# Minibinder variants against a Sulfitobacter SnoaL-like domain-containing protein

Target sequence: MQPEFEKASDVSEYLLNRTGVALMQGDFESFAPCFILPQHIETFEGRCYVTDRETLHQIFRAVRENYRQRGVTRVVRHCVQAEFKSKNRVEALHEARVYRGDDLLQPPYRTFSWLERREEEGWKVAYSLYAITQAEDHINALLSATAPKRGPSPSH

Starting binder: MSVDDFDDEEFYIIVREGFGEDEEIKEKVLKKLKDGDISPRDRRMLIFAVVQGDEEKTREVISR

Computed backbone of the complex, before any changes:
């Protein structure tokens, strides 16, 4: 059962909380339903076309391994701006801070996302653009499922 | 959907809360993104800088 929202920022915060808790707990079963597949995720360095649940799982594991290697203890995210584009679509900007204890491990970074409401399934993330800088291994984890086989465009 | 599909609606959202009260930089950014008189790489660079709220990088790119 999906809650109804009056404010676009509440849609964003709902998904940030669900995805963040699931990611930090290693709970892929709770994580995966929050996303519409297929979708692109993007960084400046490249884009990954996340075609299916297994591809999403690969990225999930890579991000968790990156967090483990750096000793990440928490990731704090909040909605900066969000707007309804229709009753079923929100576009949102959020900011994230990645910590080990009290140490900020990389510059705070912002992500722009498209959020869509799917009938009977509720709100899901449909696209994310990550403006991460100075965190090469984090970026590599997000792009980790880029197919090695050639398609129409390499690695994007 | 990708950054290549961004239009005026996306540009407005990513610019609106950036750069504090500096409406001149916001107008310059919007013009640069809408006008299309920048290379695809500079357009990409500008969008990512604006999403991040990196004013120094944003000013650098719009001045090219």
């Amino acid at each position: 059962m999906q809650p109804e929202f009056e404010k676009a920022s509440d849609v964003s915060e709902y998904l940030l909380n669900r995805t963040g808790v699931a990611l930090m707990q290693g709970d892929f079963e709770s994580f995966a339903p929050c996303f519409i597949l297929p979708q692109h995720i993007e960084t400046f360095e490249g884009r990954c076309y996340v075609t299916d649940r297994e591809t999403l799982h690969q990225i999930f594991r890579a991000v968790r391994e990156n967090y483990r290697q750096r000793g990440v203890t928490r990731v704090v995210r909040h909605c900066v701006q969000a707007e309804f584009k229709s009753k079923n679509r929100v576009e949102a900007l959020h900011e994230a801070r990645v910590y080990r204890g009290d140490d900020l491990l990389q510059p705070p970074y912002r992500t722009f996302s498209w959020l869509e409401r799917r009938e009977e399934e509720g709100w899901k993330v449909a696209y994310s653009l990550y403006a991460i800088t100075q965190a090469e291994d984090h970026i590599n984890a997000l792009l980790s499922a880029t197919a090695p086989k050639r398609g129409p465009s390499p690695s994007h | 959907m990708s950054v290549d599909d961004f239009d005026d609606e996306e540009f407005y959202i990513i610019v609106r809360e950036g750069f504090g009260e500096d409406e001149e930089i916001k107008e310059k950014v919007l013009k640069k993104l809408k006008d299309g008189d920048i290379s695809p790489r500079d357009r990409r660079m500008l969008i990512f800088a604006v999403v991040q709220g990196d004013e120094e990088k944003t000013r650098e790119v719009i001045s090219r």

All structures and binding outcomes here are predictions, with no laboratory measurements behind them.

## The hydrophobic surface around target Phe112

The first variant combined E10A and V51Q. Binder Glu10 had rested against target Phe112 and the like-charged Glu91, and binder Val51 against target Arg110, Phe112, Leu129 and Ala131. The variant was predicted to bind more weakly than its parent, the starting design. Gln51 hydrogen-bonded to the target backbone but no longer packed against Phe112 or Leu129, while Ala10 touched only Phe112. Poorer hydrophobic packing may have been responsible, though neither mutation was tested alone.

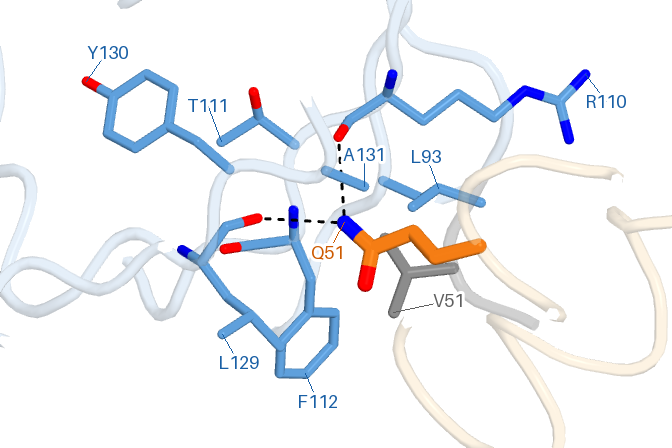
V51Q near target Arg110, Phe112 and Leu129, with the old side chain gray, the new one orange and target residues blue. Only one of the repeated predictions is pictured each time, with dashes for its possible hydrogen bonds; the text follows the consensus of the predictions, so the two can differ.

F6I and E10W changed Glu10 together with binder Phe6, which lay against target Phe112, Tyr127 and Leu129. The pair was expected to reduce affinity. Ile6 reached only target Trp114, and Trp10 only target Glu91, suggesting that the new ring did not replace the packing of the old one.

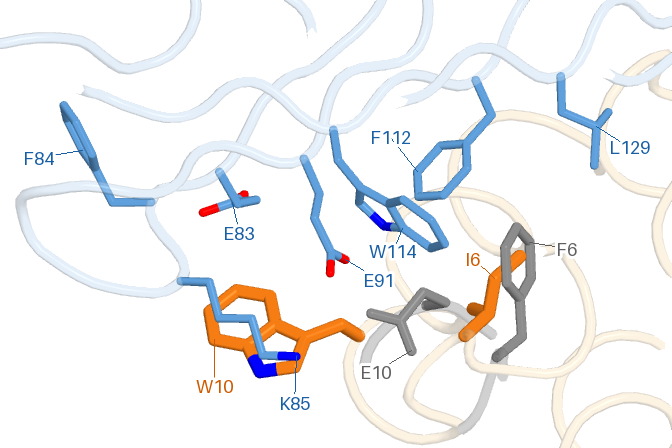
F6I and E10W beside target Glu91, Phe112 and Trp114.

## The edge at target Glu42 and Phe44

Binder Arg44 formed a salt bridge with target Glu42, hydrogen-bonded to the backbone of Thr43 and Phe44, and leaned on Phe44. Its mutation R44K was predicted to be neutral. Lysine kept only the contacts with target Phe44, so the salt bridge appeared dispensable.

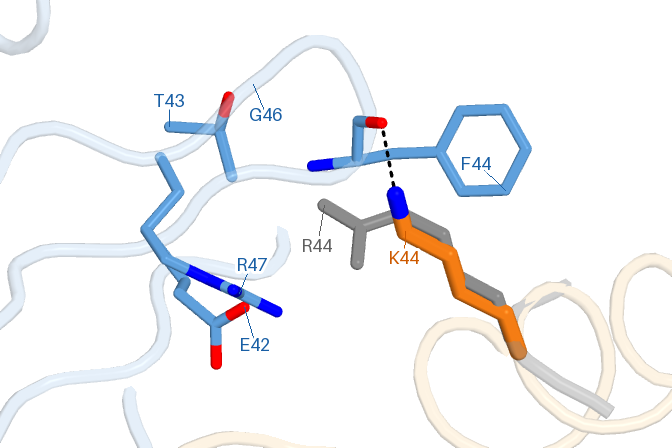
R44K beside target Glu42, Thr43 and Phe44.

R44F put an aromatic ring into the same polar network. It was predicted to impair binding severely, and the binder could not be placed reliably on the target. Given the lysine result, the site probably favored a long, flexible, positive side chain able to donate a hydrogen bond.

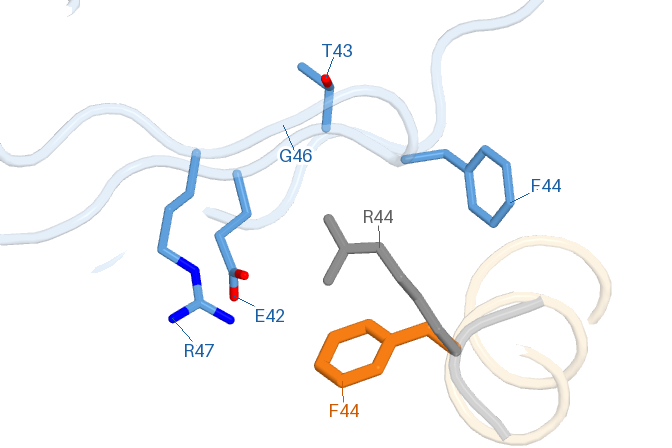
R44F laid onto the parent's pose, near target Glu42, Phe44 and Arg47.

## The strands bearing target Trp114 and Tyr127

F6L and V51F altered two binder residues that both touched target Phe112 and Leu129. Together they were predicted to diminish binding greatly. Phe51 added contacts with target Leu93 and Thr111, but Leu6 lost Tyr127 and Leu129. Either the missing ring at position 6 or crowding at 51 could have been the cause.

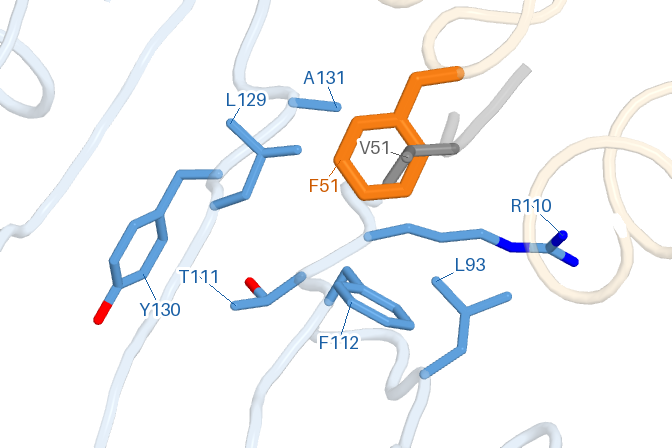
V51F among target Leu93, Thr111, Phe112 and Leu129.

M1Q was paired with R44K, again replacing the partner of target Glu42. Binder Met1 had touched target Trp114 and Tyr127 and made a backbone hydrogen bond to His40. Predicted binding was about the same. Gln1 kept all but the Trp114 contact, and Lys44 behaved as before. Binder Asp4 also lost its salt bridge to target Arg47, suggesting that this pairing mattered little.

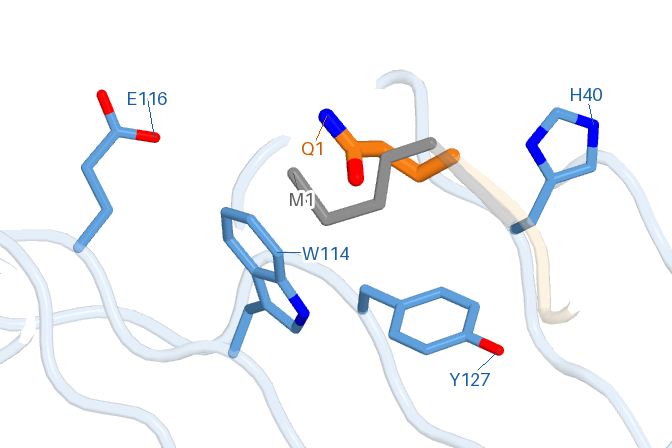
M1Q near target His40, Trp114 and Tyr127.

## The contact faces of binder helices 1 and 3

E10D shortened the acidic side chain that lay against target Glu91 and Phe112. It was expected to leave affinity essentially unchanged. Binder Asp10 and Asp7 both gained salt bridges to target Lys85, perhaps offset by lost packing, and the negative charge remained close to Glu91.

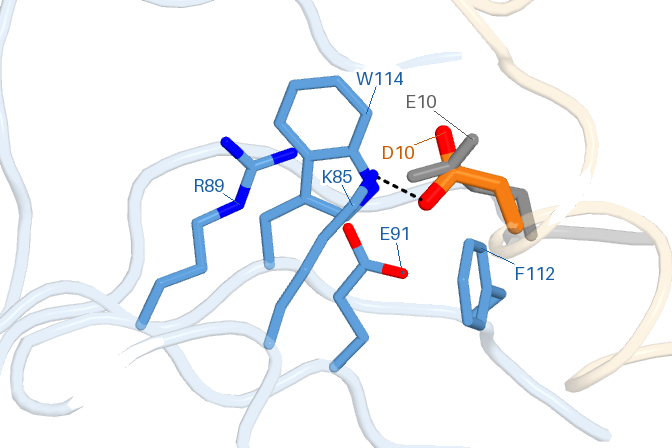
E10D near target Lys85, Glu91 and Phe112.

E9P and F48G came next. Binder Glu9 had a salt bridge to target Lys85, while binder Phe48 nestled among target Thr43, Phe44, Leu129, Tyr130 and Ala131. The combination was predicted to be strongly deleterious and gave no dependable bound structure. Glycine removed a broadly packed ring, and both glycine and proline can destabilize helices, so either mutation may have contributed.

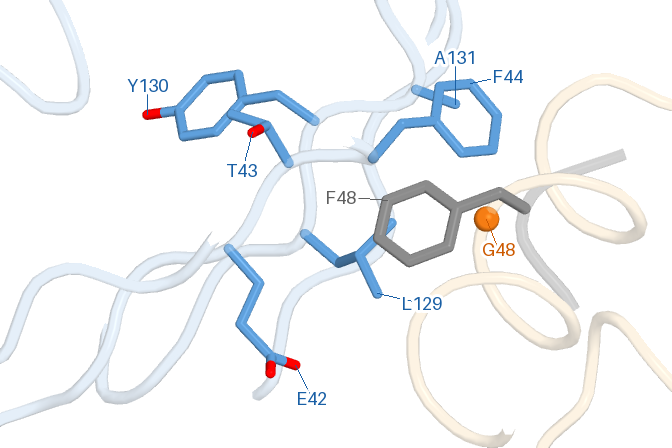
F48G with target Thr43, Phe44, Leu129, Tyr130 and Ala131.

On its own, E10H removed the negative charge beside target Glu91 and Phe112. This variant was predicted to bind more weakly. His10 hydrogen-bonded to target Arg89 and Glu91 and touched Phe112 and Trp114, although binder Met1 left target Tyr127. These mostly favorable-looking changes did not explain the result.

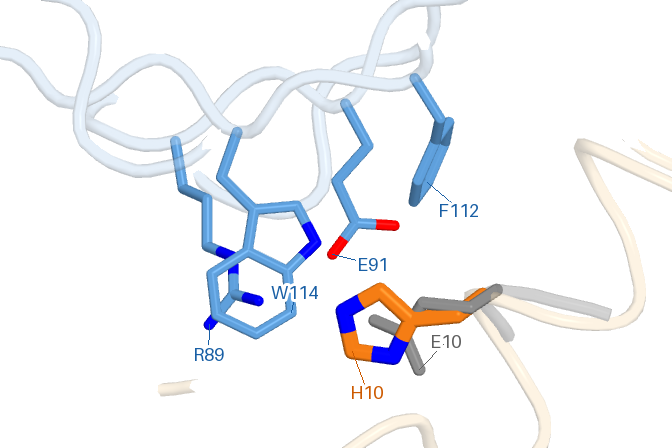
E10H among target Arg89, Glu91, Phe112 and Trp114.

E10Y and R44H replaced the binder residues facing target Glu91 and Glu42, respectively. They were expected to reduce affinity sharply. Tyr10 lay against target Glu91 and Trp114, having lost Phe112. His44 kept the same contacts as the tolerated lysine, so the cost may have come from bulk at position 10 or from histidine's shorter reach and weaker charge.

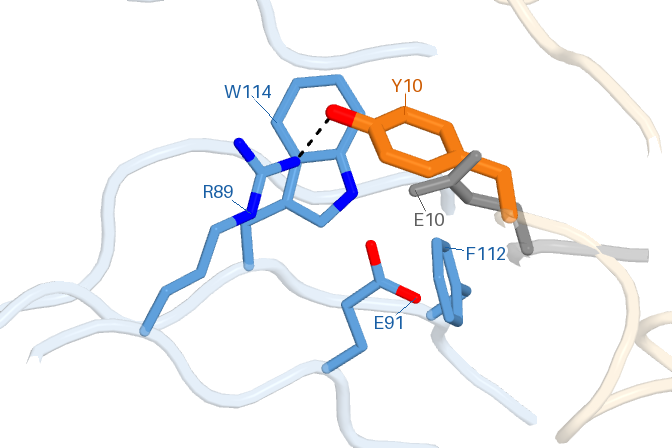
E10Y beside target Glu91, Phe112 and Trp114.

E10M, again next to target Glu91, was combined with R16G. Binder Arg16 had hydrogen-bonded to target Gln81 and formed a salt bridge with Glu83. The pair was predicted to impair binding. Met10 kept glutamate's packing partners and added target Trp114, whereas Gly16 made no lasting contact. The lost arginine contacts or a more flexible helix might have outweighed the added packing.

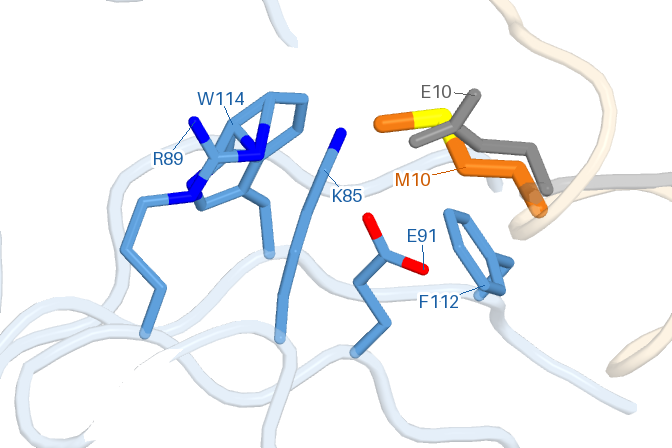
E10M near target Glu91, Phe112 and Trp114.

With the starting design still the parent, I13F enlarged a helix 1 residue that touched target Glu83, Lys85, Glu91 and Phe112. The mutation was predicted to boost binding, and this variant became the parent. Phe13 gave up Lys85 but spread onto target Gln81, Ala82, Ala92 and Leu93, with a backbone hydrogen bond to Gln81. The flat ring probably covered these strands more fully than isoleucine could.

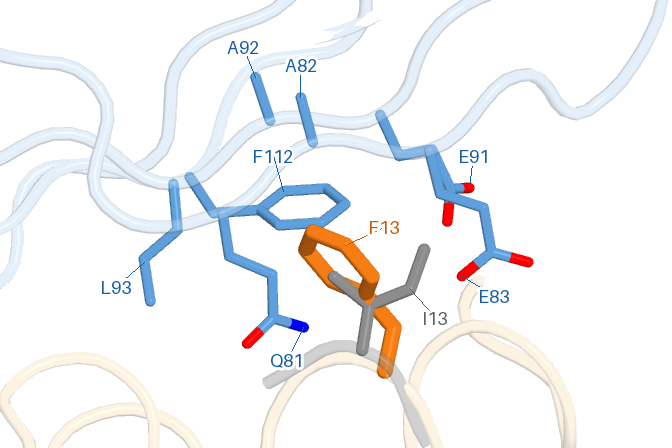
I13F against target Gln81, Ala82, Ala92, Leu93 and Phe112.

R44K was retested in the Phe13 parent, where Arg44 still engaged target Glu42, Thr43 and Phe44. No appreciable change in affinity was predicted. Lysine again retained the packing and backbone hydrogen bond at target Phe44, which seemed sufficient for a side chain of this length and charge.

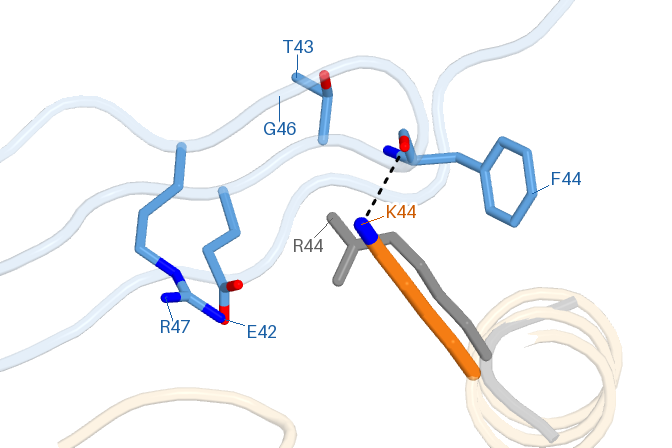
R44K near target Glu42, Phe44 and Arg47.

E10T and R16H were then made together. In this parent, Glu10 touched target Glu91 and Trp114, and Arg16 paired with target Glu83. The variant was predicted to bind more tightly, and both mutations were carried forward alongside I13F. Thr10 hydrogen-bonded to target Lys85 and Glu91 and touched Phe112, while binder Asp7 took over the Lys85 salt bridge from Glu9. His16 had no persistent partner. Exchanging repulsion at position 10 for hydrogen bonds from a compact side chain was a plausible cause, but E10T was never isolated.

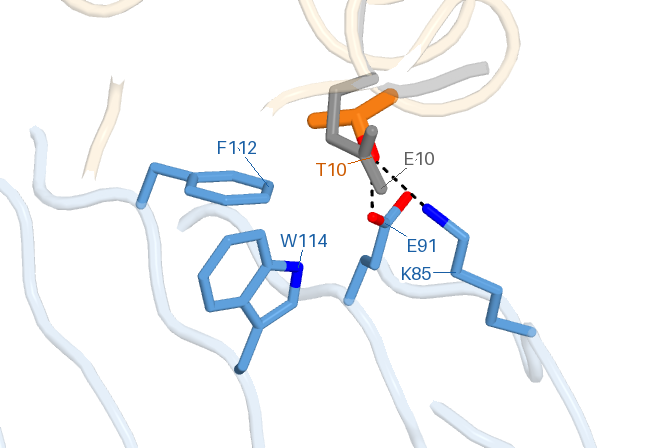
E10T beside target Lys85, Glu91 and Phe112.

## The binder's N-terminal loop and the periphery

V3L lengthened binder Val3, which touched target Glu42 and Leu129 and made backbone hydrogen bonds to Glu42 and Tyr127. Against the new parent, it was predicted to be neutral. Leu3 preserved all these contacts, consistent with a position that worked partly through its main chain.

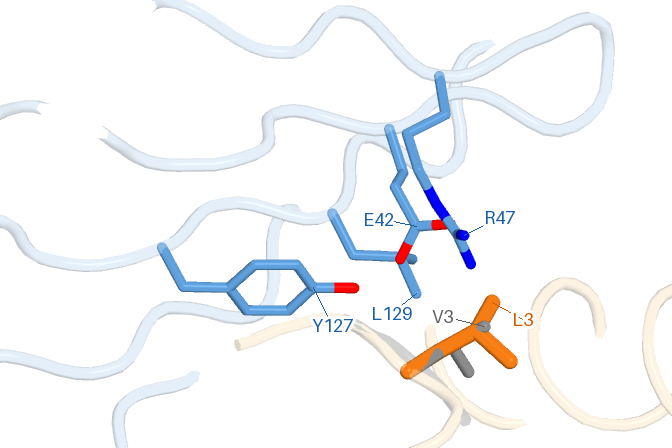
V3L near target Glu42, Tyr127 and Leu129.

K31A trimmed a lysine in binder helix 2 that had no regular contact with the target. Affinity was expected to stay about the same. Alanine made no contact either, as suited a position outside the interface.

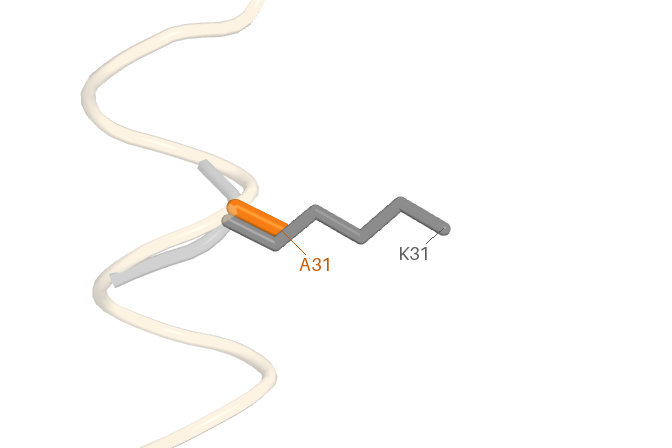
K31A, with no target residue near enough to be drawn.

R41K changed a binder helix 3 arginine that rested on target Phe44. The variant was predicted to bind about as well as the parent. Lys41 lost that contact, perhaps at little cost because binder Arg44, Met45 and Phe48 still covered the same residue.

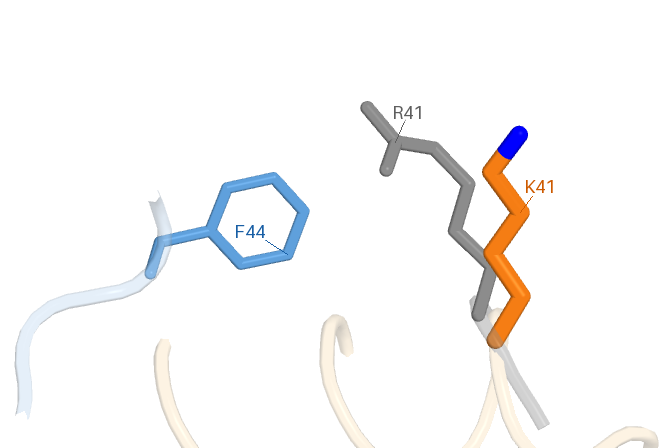
R41K beside target Phe44.

D4S and R44V replaced the binder's salt-bridge partners for target Arg47 and Glu42, respectively. This pairing was predicted to diminish binding. Ser4 found no stable partner, and Val44 touched target Phe44 without any hydrogen bond. Both bridges had also disappeared in the neutral M1Q and R44K variant, so valine's lack of reach, charge and a side-chain donor was a likelier cause, though an unproven one.

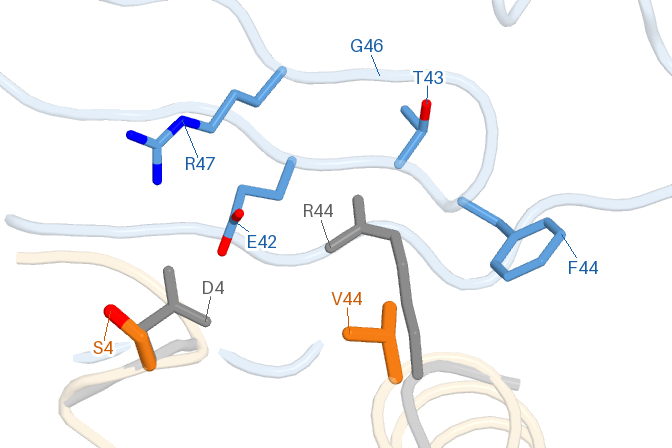
D4S and R44V near target Glu42, Phe44 and Arg47.

S2I and F6I altered binder Ser2, which touched target Arg47, and binder Phe6, which sat among target Phe112, Trp114, Tyr127 and Leu129. The variant was predicted to bind far more weakly. Ile2 added target His40, but Ile6 retained only Phe112. As in the other Phe6 variants, an aliphatic side chain seemed unable to span this patch, although a second mutation was present each time.

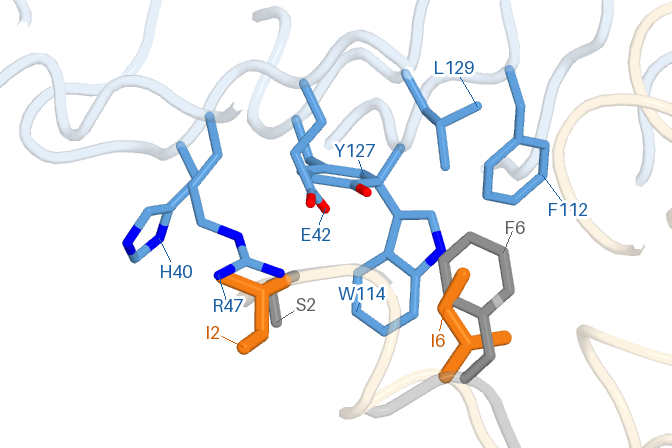
S2I and F6I with target His40, Arg47, Phe112, Trp114, Tyr127 and Leu129.

## The whole interface

The best design carried E10T, I13F and R16H. It was predicted to bind far more tightly than the starting binder, and its interface was modelled with confidence.

Final binder: MSVDDFDDETFYFIVHEGFGEDEEIKEKVLKKLKDGDISPRDRRMLIFAVVQGDEEKTREVISR

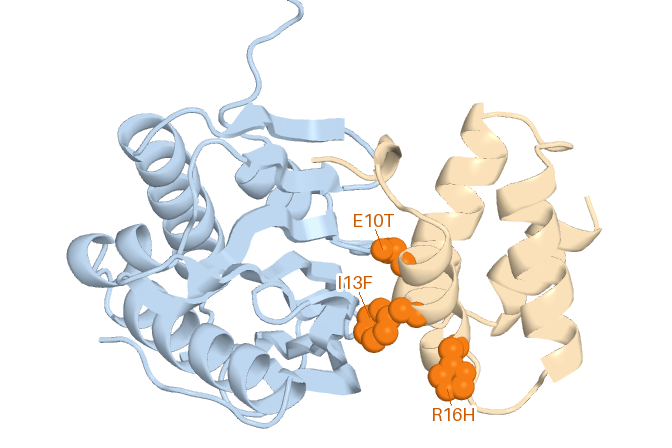
The final complex, with the target pale blue, the binder pale orange and side chains that differ from the start as orange spheres.

The predictions favored hydrophobic coverage of the target strands around Phe112 and Leu129, supplied by binder Phe6, Phe13, Ile14, Phe48 and Val51. The clearest evidence was for an aromatic ring at position 13, whereas support for keeping Phe6, Phe48 and Val51 came from double mutants. Beside this core, the models favored a small, uncharged, polar residue at binder position 10, facing target Lys85 and Glu91, although threonine was tested only with His16. At binder position 44, they favored arginine or lysine reaching the backbone of target Phe44. Binder positions 1, 3, 31 and 41 tolerated the mutations tried.

The predictions argued against rings at binder positions 10 and 44, valine at 44, aliphatic replacements for Phe6, larger residues at 51, and glycine or proline in the contacting helices. Of these, only E10H and R44F were tested alone.